# Designing a minibinder against a dinitrogenase cofactor biosynthesis domain

The target is a dinitrogenase iron-molybdenum cofactor biosynthesis domain-containing protein from the TACK group.

Target sequence: MEKIAIPAKGPEGLDALTFGQPIYAPFFTIVTIEGGEVKEVEVIRNPASALLPYRGPSLASWLKHMGVSVVIAISFPEDVIYSLTSWGIKPVFIVGKRVRELLEAYLSALK

Starting binder sequence: SREVLVIARASVEVEEAADAIRNAARSSRLSRRTERRMLREARRLLREKRAEDPSKVVVVSATVPLN

This is the structural model for those sequences.
């Protein structure tokens, strides 16, 4: 079982447009995968987007607390990569527009 | 060490995938040599996979050594 976070511009879950990087995304779409299949999709407002600058370490610790093991995004700031990695969260760069598109490319790469 | 992983569908434009690799290399502080290798590999794989099945994905990765 694997929990994946994908930055999103809105609350539409898999149909949301992805936000270009994770630290100031208004939302995260959180996907639980078991046996290569989507078991759950959850949408959470990103606390880092609350109009305050957020350091990468704070985001990574929050995602770890949620049980996230993978973050998929088009891009990552350098400090975010280091903080995710230090918490054991894998950053994965995927080219795409919608959250579903990124997720499906990730799942296809695992096969 | 840690892994830098870049994934793209074979249908994406070559330069879009190349831009993604350049951005990933910069933000991950990969060497210029490693970045050039990743770009060559991505261009080759995109060409091959697109001809075979453009719905497939291309995966390009590098390992960042611990300093």
């Amino acid at each position: 079982m694997e929990k994946i976070a994908i930055p999103a511009k809105g609350p539409e879950g898999l149909d949301a447009l992805t936000f270009g990087q994770p630290i100031y995304a208004p939302f995260f779409t959180i996907v639980t995968i078991e046996g290569g299949e989507v078991k759950e999709v959850e949408v959470i407002r990103n606390p880092a987007s609350a109009l305050l600058p957020y350091r990468g370490p704070s985001l990574a610790s929050w995602l770890k607390h949620m049980g996230v093991s993978v973050v998929i995004a088009i891009s990552f700031p350098e400090d975010v990569i280091y903080s995710l990695t230090s918490w054991g969260i894998k950053p994965v760069f995927i080219v795409g527009k919608r959250v579903r598109e990124l997720l499906e490319a990730y799942l296809s790469a695992l096969k | 060490s840690r892994e830098v992983l870049v994934i793209a569908r074979a249908s994406v434009e070559v330069e879009e995938a190349a831009d993604a690799i350049r951005n990933a290399a910069r933000s991950s502080r990969l060497s210029r040599r490693t970045e050039r290798r990743m770009l060559r590999e991505a261009r080759r794989l995109l060409r091959e996979k697109r001809a075979e099945d453009p719905s497939k994905v291309v995966v390009v990765s590098a390992t960042v050594p611990l300093n």

Every structure and binding outcome here is computed, and none is measured.

## 1. Asparagine in place of Leu5

In this binder, asparagine in place of Leu5 is predicted to reduce binding sharply. The leucine sits in the binder's first strand, where it rests against target Val92 and forms a backbone hydrogen bond with target Phe93. With asparagine, the binder has no reliable placement on the target. Asparagine is polar and a poor strand former, so it may undermine this pairing of backbones.

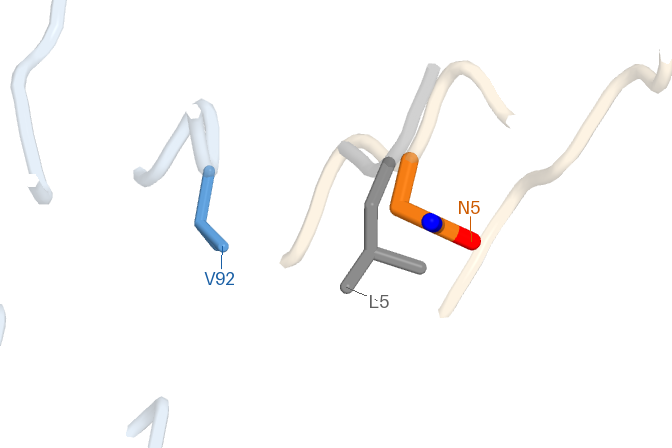
Asparagine (orange) in place of binder Leu5 (gray), with target Val92 in blue. Throughout, dashed lines are the polar contacts of just the one model drawn; some don't hold up in repeat predictions, and the text doesn't count them.

## 2. Phenylalanine in place of Glu16

Putting phenylalanine in place of Glu16 should make binding much weaker. From the binder's first helix, the glutamate leans on target Val95, which the new ring only grazes. Binder Ala8 also loses Val95, although binder Asn23 gains a contact with target Ser75. A more hydrophobic side chain does not necessarily fit a hydrophobic neighbor better.

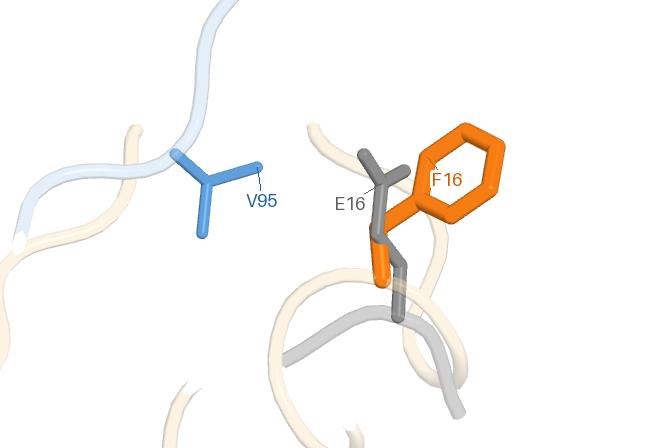
Phenylalanine in place of binder Glu16, with target Val95.

## 3. Phenylalanine in place of Ala24

Phenylalanine in place of Ala24 is expected to render the binder far less potent at binding the target. This alanine in the first helix holds its methyl group against target Phe93, and the variant has no convincing bound arrangement. There is probably too little room here for a second aromatic ring.

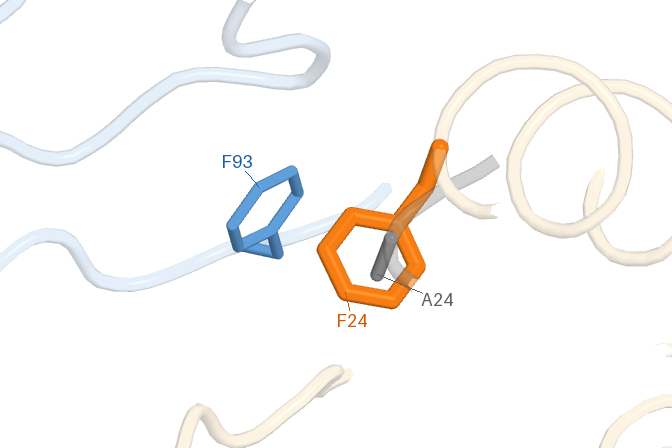
Phenylalanine in place of binder Ala24, with target Phe93.

## 4. Valine in place of Arg2

Assuming the binder acquires valine in place of Arg2, the modelled complex will be much less stable. Both side chains touch target Thr85 from the start of the first strand, and the variant adds a contact between binder Leu5 and target Lys90. These contacts do not explain the drop, though arginine's length or charge may matter.

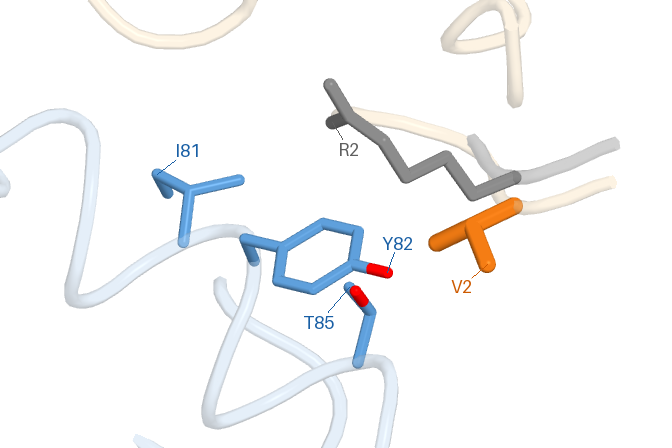
Valine in place of binder Arg2, with target Ile81, Tyr82 and Thr85.

## 5. Tryptophan in place of Ser28, threonine in place of Arg29

Within the binder, tryptophan in place of Ser28 and threonine in place of Arg29 greatly decrease predicted affinity. The serine, in the first helix, only brushes target Ile81 and Phe93, while tryptophan lies against both and reaches target Thr85 and Pro91. In the adjoining loop, threonine trades arginine's packing and salt bridge with target Glu78 for a hydrogen bond. Losing the charge pair may outweigh the added packing, but neither change is tested alone.

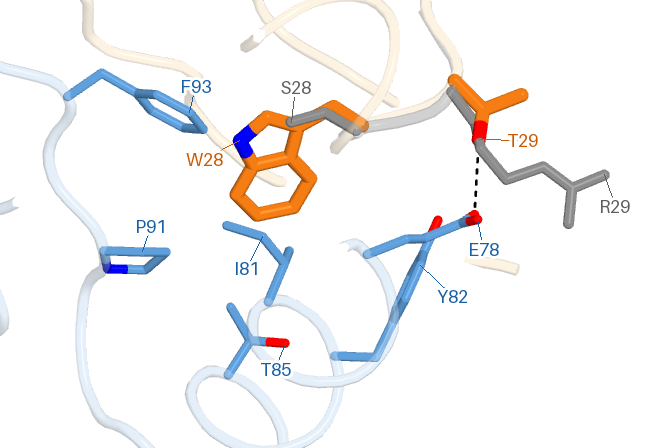
Tryptophan and threonine in place of binder Ser28 and Arg29, with target residues including Glu78, Ile81, Thr85, Pro91 and Phe93.

## 6. Asparagine in place of Ser28

In this binder, asparagine in place of Ser28 boosts predicted binding. Like serine, it only skims target Ile81 and Phe93, and the differences appear elsewhere. Binder Asn23 now meets target Ser75 and hydrogen bonds to the backbone of target Phe76, while binder Leu5 and Ile7 lose target Val92 and Tyr106, respectively. The benefit may come indirectly, from how the helix settles against this target loop. This variant replaces the starting design as the parent sequence.

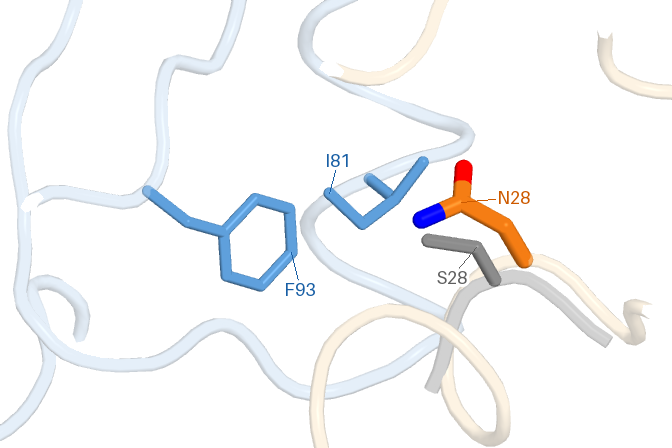
Asparagine in place of binder Ser28, with target Ile81 and Phe93.

## 7. Phenylalanine in place of Val4, isoleucine in place of Glu16

Giving the binder phenylalanine in place of Val4 and isoleucine in place of Glu16 should make binding far weaker. In the parent sequence, Val4 on the first strand sits against target Phe93, and Glu16 lightly touches target Val95. The variant cannot be placed with confidence. Crowding around Phe93 is plausible, though either change could be responsible.

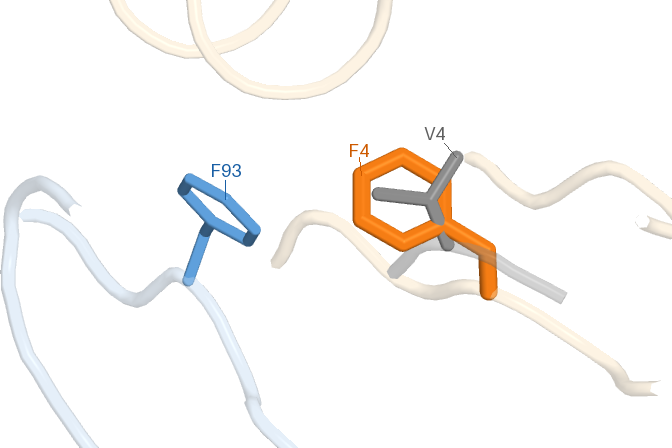
Phenylalanine in place of binder Val4, with target Phe93.

## 8. Tyrosine in place of Ile7, phenylalanine in place of Ser27

Tyrosine in place of Ile7 and phenylalanine in place of Ser27 are predicted to render the binder far less potent. Binder Ile7 forms backbone hydrogen bonds with target Phe93 and Val95 and nestles among target Val92, Ile94, Ala105 and Ala109. Ser27, on the binder's helix, hydrogen bonds to the backbone of target Phe76. No dependable complex emerges with the two rings, perhaps because one or both are too bulky.

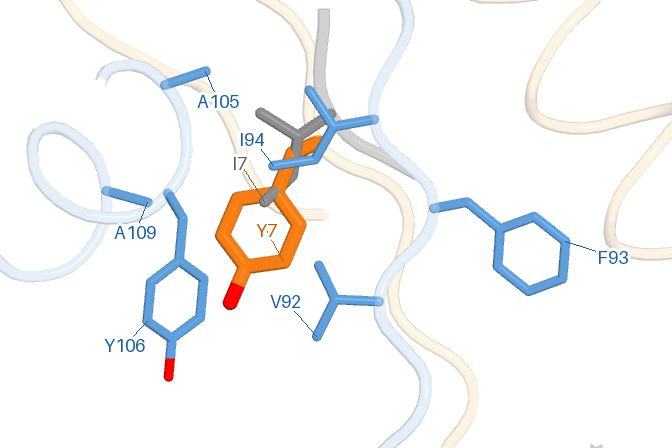
Tyrosine in place of binder Ile7, with target residues including Val92, Ile94, Ala105 and Ala109.

## 9. Glutamine in place of Arg2, phenylalanine in place of Glu16

If the binder acquires glutamine in place of Arg2 and phenylalanine in place of Glu16, the complex is expected to be much less stable. The original residues contact target Thr85 and, faintly, target Val95, while the variant's position on the target is uncertain. This phenylalanine is already unfavorable alone in variant 2, so the result says little about glutamine.

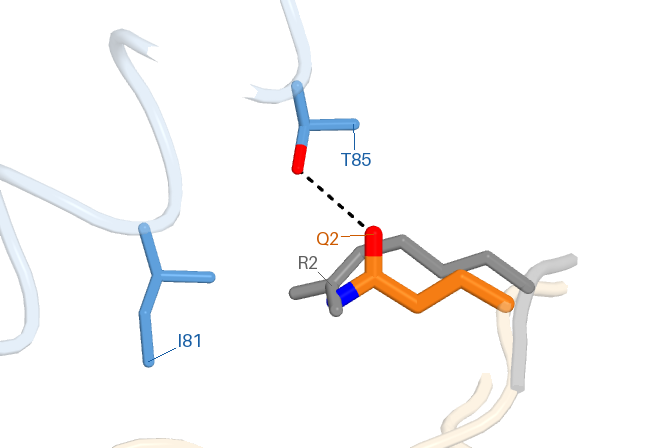
Glutamine in place of binder Arg2, with target Ile81 and Thr85.

## 10. Methionine in place of Leu5, threonine in place of Ile7

Within the binder, methionine in place of Leu5 and threonine in place of Ile7 steeply decrease computed affinity. Both positions hydrogen bond to the target's strand through their backbones, and the variant yields no trustworthy bound structure. Threonine keeps isoleucine's branching but is smaller and polar, which may suit target Val92 and Ile94 poorly. Methionine's share of the loss is unknown.

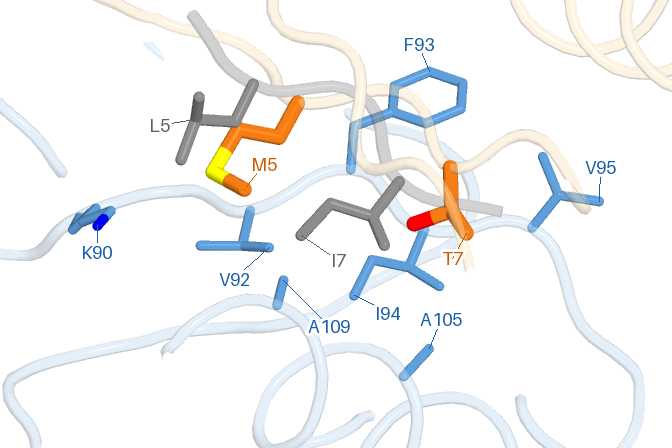
Methionine and threonine in place of binder Leu5 and Ile7, with target residues including Lys90, Val92, Phe93, Ile94 and Val95.

## 11. Phenylalanine in place of Ala17, alanine in place of Lys56

In this binder, phenylalanine in place of Ala17 and alanine in place of Lys56 are predicted to boost binding. Helix position 17 only grazes target Val95 before and after, and loop position 56 has no consistent target contact in either form. Binder Ser27 swaps its hydrogen bond to target Phe76 for packing against target Glu78, and binder Ile7 loses target Ala105. The contacts do not account for the gain, and neither change can take sole credit. Both join Asn28 in the parent sequence.

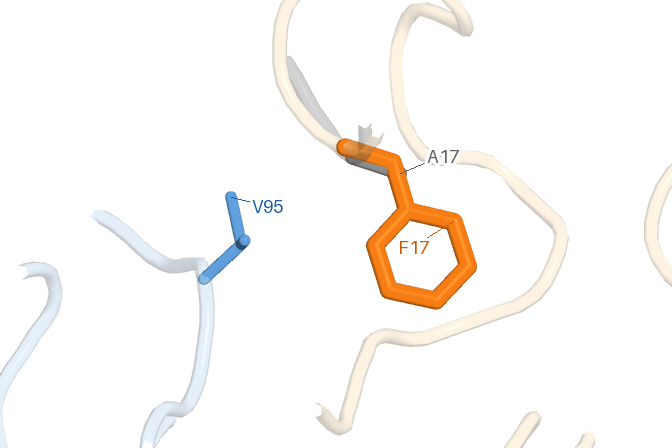
Phenylalanine in place of binder Ala17, with target Val95.

## 12. Phenylalanine in place of Leu5, lysine in place of Glu16

Adding phenylalanine in place of Leu5 and lysine in place of Glu16 should leave binding about the same. The ring reaches target Lys90 while the backbone bond to target Phe93 holds, and the new lysine touches target Val95 more lightly than glutamate does. Both changes may be tolerated, or their effects may cancel. Neither is carried forward.

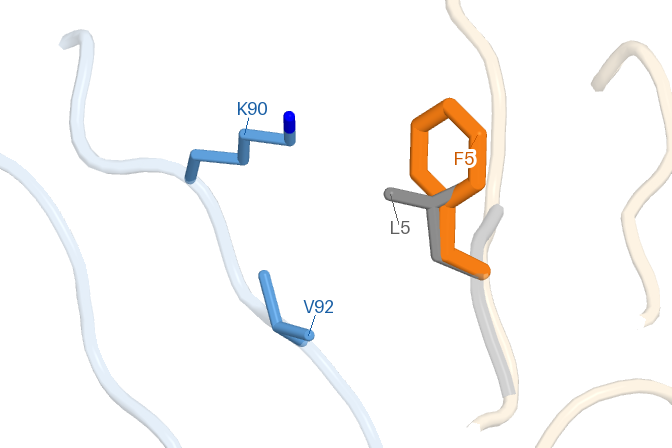
Phenylalanine in place of binder Leu5, with target Lys90 and Val92.

## 13. Glutamine in place of Ile7, threonine in place of Ser27

Glutamine in place of Ile7 and threonine in place of Ser27 render the binder far less potent in the prediction. In the parent sequence, Ile7 pairs with the target's strand and lies against target Ile94, while Ser27 meets target Glu78. The variant finds no well-defined placement. A polar amide probably fits the hydrophobic site badly, although threonine may contribute too.

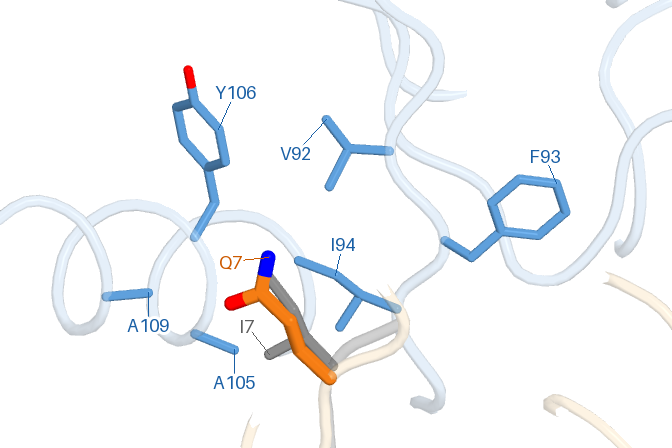
Glutamine in place of binder Ile7, with target residues including Val92, Phe93 and Ile94.

## 14. Isoleucine in place of Ala24

Assuming the binder takes isoleucine in place of Ala24, the predicted complex will be far less stable. Isoleucine still touches target Phe93, but the binder's first strand suffers: Arg2 loses target Thr85, Leu5 loses its backbone bond to target Phe93, and Val6 no longer rests on that residue. The larger side chain seems to wedge the strand away from its partner.

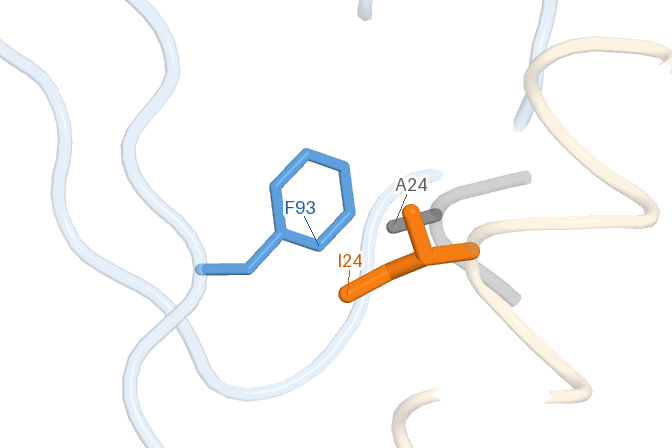
Isoleucine in place of binder Ala24, with target Phe93.

## 15. Aspartate in place of Glu16, histidine in place of Ser27

Within the binder, aspartate in place of Glu16 and histidine in place of Ser27 greatly decrease modelled affinity. The shorter aspartate scarcely reaches target Val95. Histidine leaves target Glu78 to lie against target Phe76 and Pro77 and bond to the Phe76 backbone, while binder Asn23 gains a hydrogen bond to target Ser75. Aspartate's poor fit in helices or histidine's bulk could offset those gains, but the variant cannot separate them.

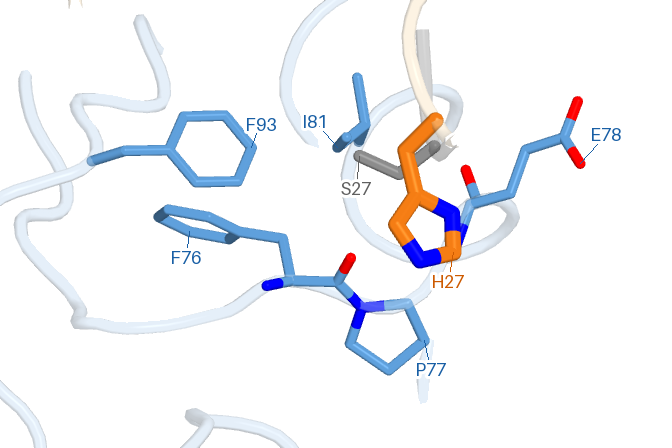
Histidine in place of binder Ser27, with target residues including Phe76, Pro77 and Glu78.

## 16. Valine in place of Ala24

In this binder, valine in place of Ala24 is expected to reduce binding severely. Valine keeps the contact with target Phe93, but binder Val6 loses it. Binder Asn23 also lets go of target Ser75 and Phe76, although binder Ser27 regains its bond to the Phe76 backbone. Together with phenylalanine and isoleucine at this position, valine suggests that even a little extra bulk is too much.

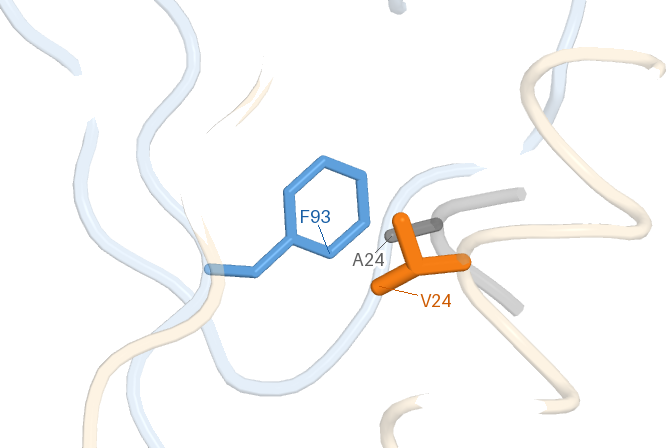
Valine in place of binder Ala24, with target Phe93.

## 17. Arginine in place of Glu16, lysine in place of Ser27

Introducing arginine in place of Glu16 and lysine in place of Ser27 should make little difference to predicted binding. Arginine keeps the contact with target Val95, and lysine hydrogen bonds to target Ser75 and the Phe76 backbone. Binder Asn23 exchanges its previous contacts with that loop for a hydrogen bond to Ser75, and binder Val12 loses Val95. Gains and losses appear to balance, and the parent sequence stays unchanged.

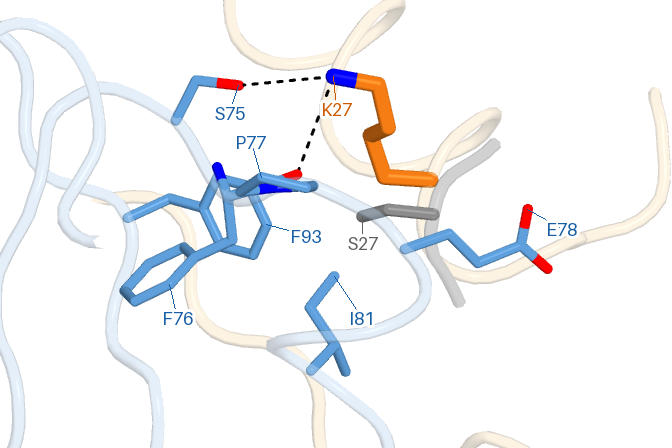
Lysine in place of binder Ser27, with target residues including Ser75, Phe76 and Glu78.

## 18. Glutamate in place of Leu5, leucine in place of Ala20

Glutamate in place of Leu5 and leucine in place of Ala20 are predicted to render the binder much less potent. Glutamate keeps the backbone bond to target Phe93 and adds a salt bridge with target Lys90. On the helix, leucine presses against target Ile74, Phe93, Ile94 and Val95, a patch that alanine hardly reaches. Binder Asn23 loses target Ser75, and binder Ser27 shifts from target Glu78 to the Phe76 backbone. Leucine may overfill the gap, or glutamate may weaken the strand. Neither change is kept.

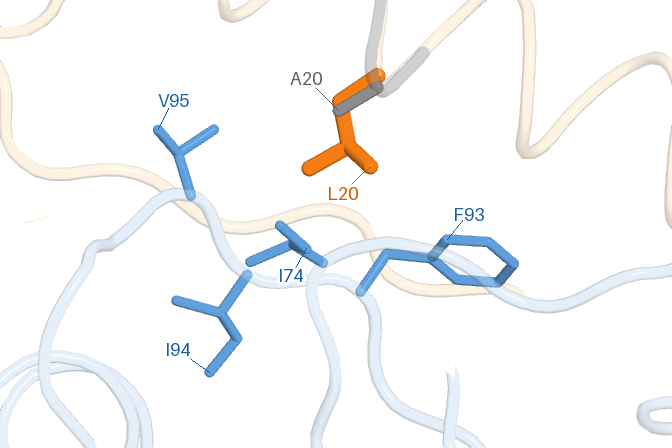
Leucine in place of binder Ala20, with target Ile74, Phe93, Ile94 and Val95.

## What this target wants from a binder

The best design is variant 11, with asparagine in place of Ser28, phenylalanine in place of Ala17 and alanine in place of Lys56. It is predicted to bind far better than the start, and its interface is modelled with confidence.

Final binder sequence: SREVLVIARASVEVEEFADAIRNAARSNRLSRRTERRMLREARRLLREKRAEDPSAVVVVSATVPLN

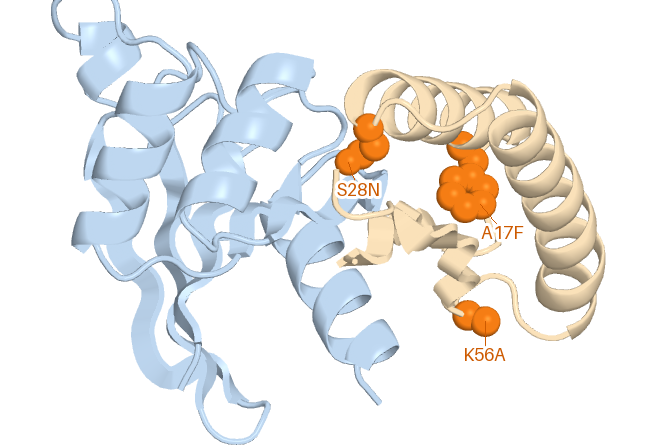
The final complex, with the target in pale blue, the binder in pale orange and the side chains that differ from the start as orange spheres.

The predictions favor a binder strand that pairs with target Phe93 and Val95 through the backbones of positions 5 and 7. Position 5 appears to prefer a hydrophobic side chain. Isoleucine is the safest choice at 7, though its replacements all come with a second change. Binder Val4, Val6 and Ala24 surround target Phe93, and position 24 should stay small. Binder Ala8, Val12 and Glu16 cover target Val95, with long, flexible side chains of either charge seemingly tolerated at 16.

Around this core, the favored binder keeps Arg2 against target Thr85, Arg29 in a salt bridge with target Glu78, and Val57 against target Ala105, Ser108 and Ala109. Its polar Asn23 and Ser27 meet the target's stretch from Ser75 to Glu78, with Asn28 close by.

The predictions argue against asparagine at 5, valine at 2, phenylalanine at 16 and added bulk at 24. They also caution against chasing contacts: several variants with new packing fare much worse, while the retained changes have little or no direct contact with the target.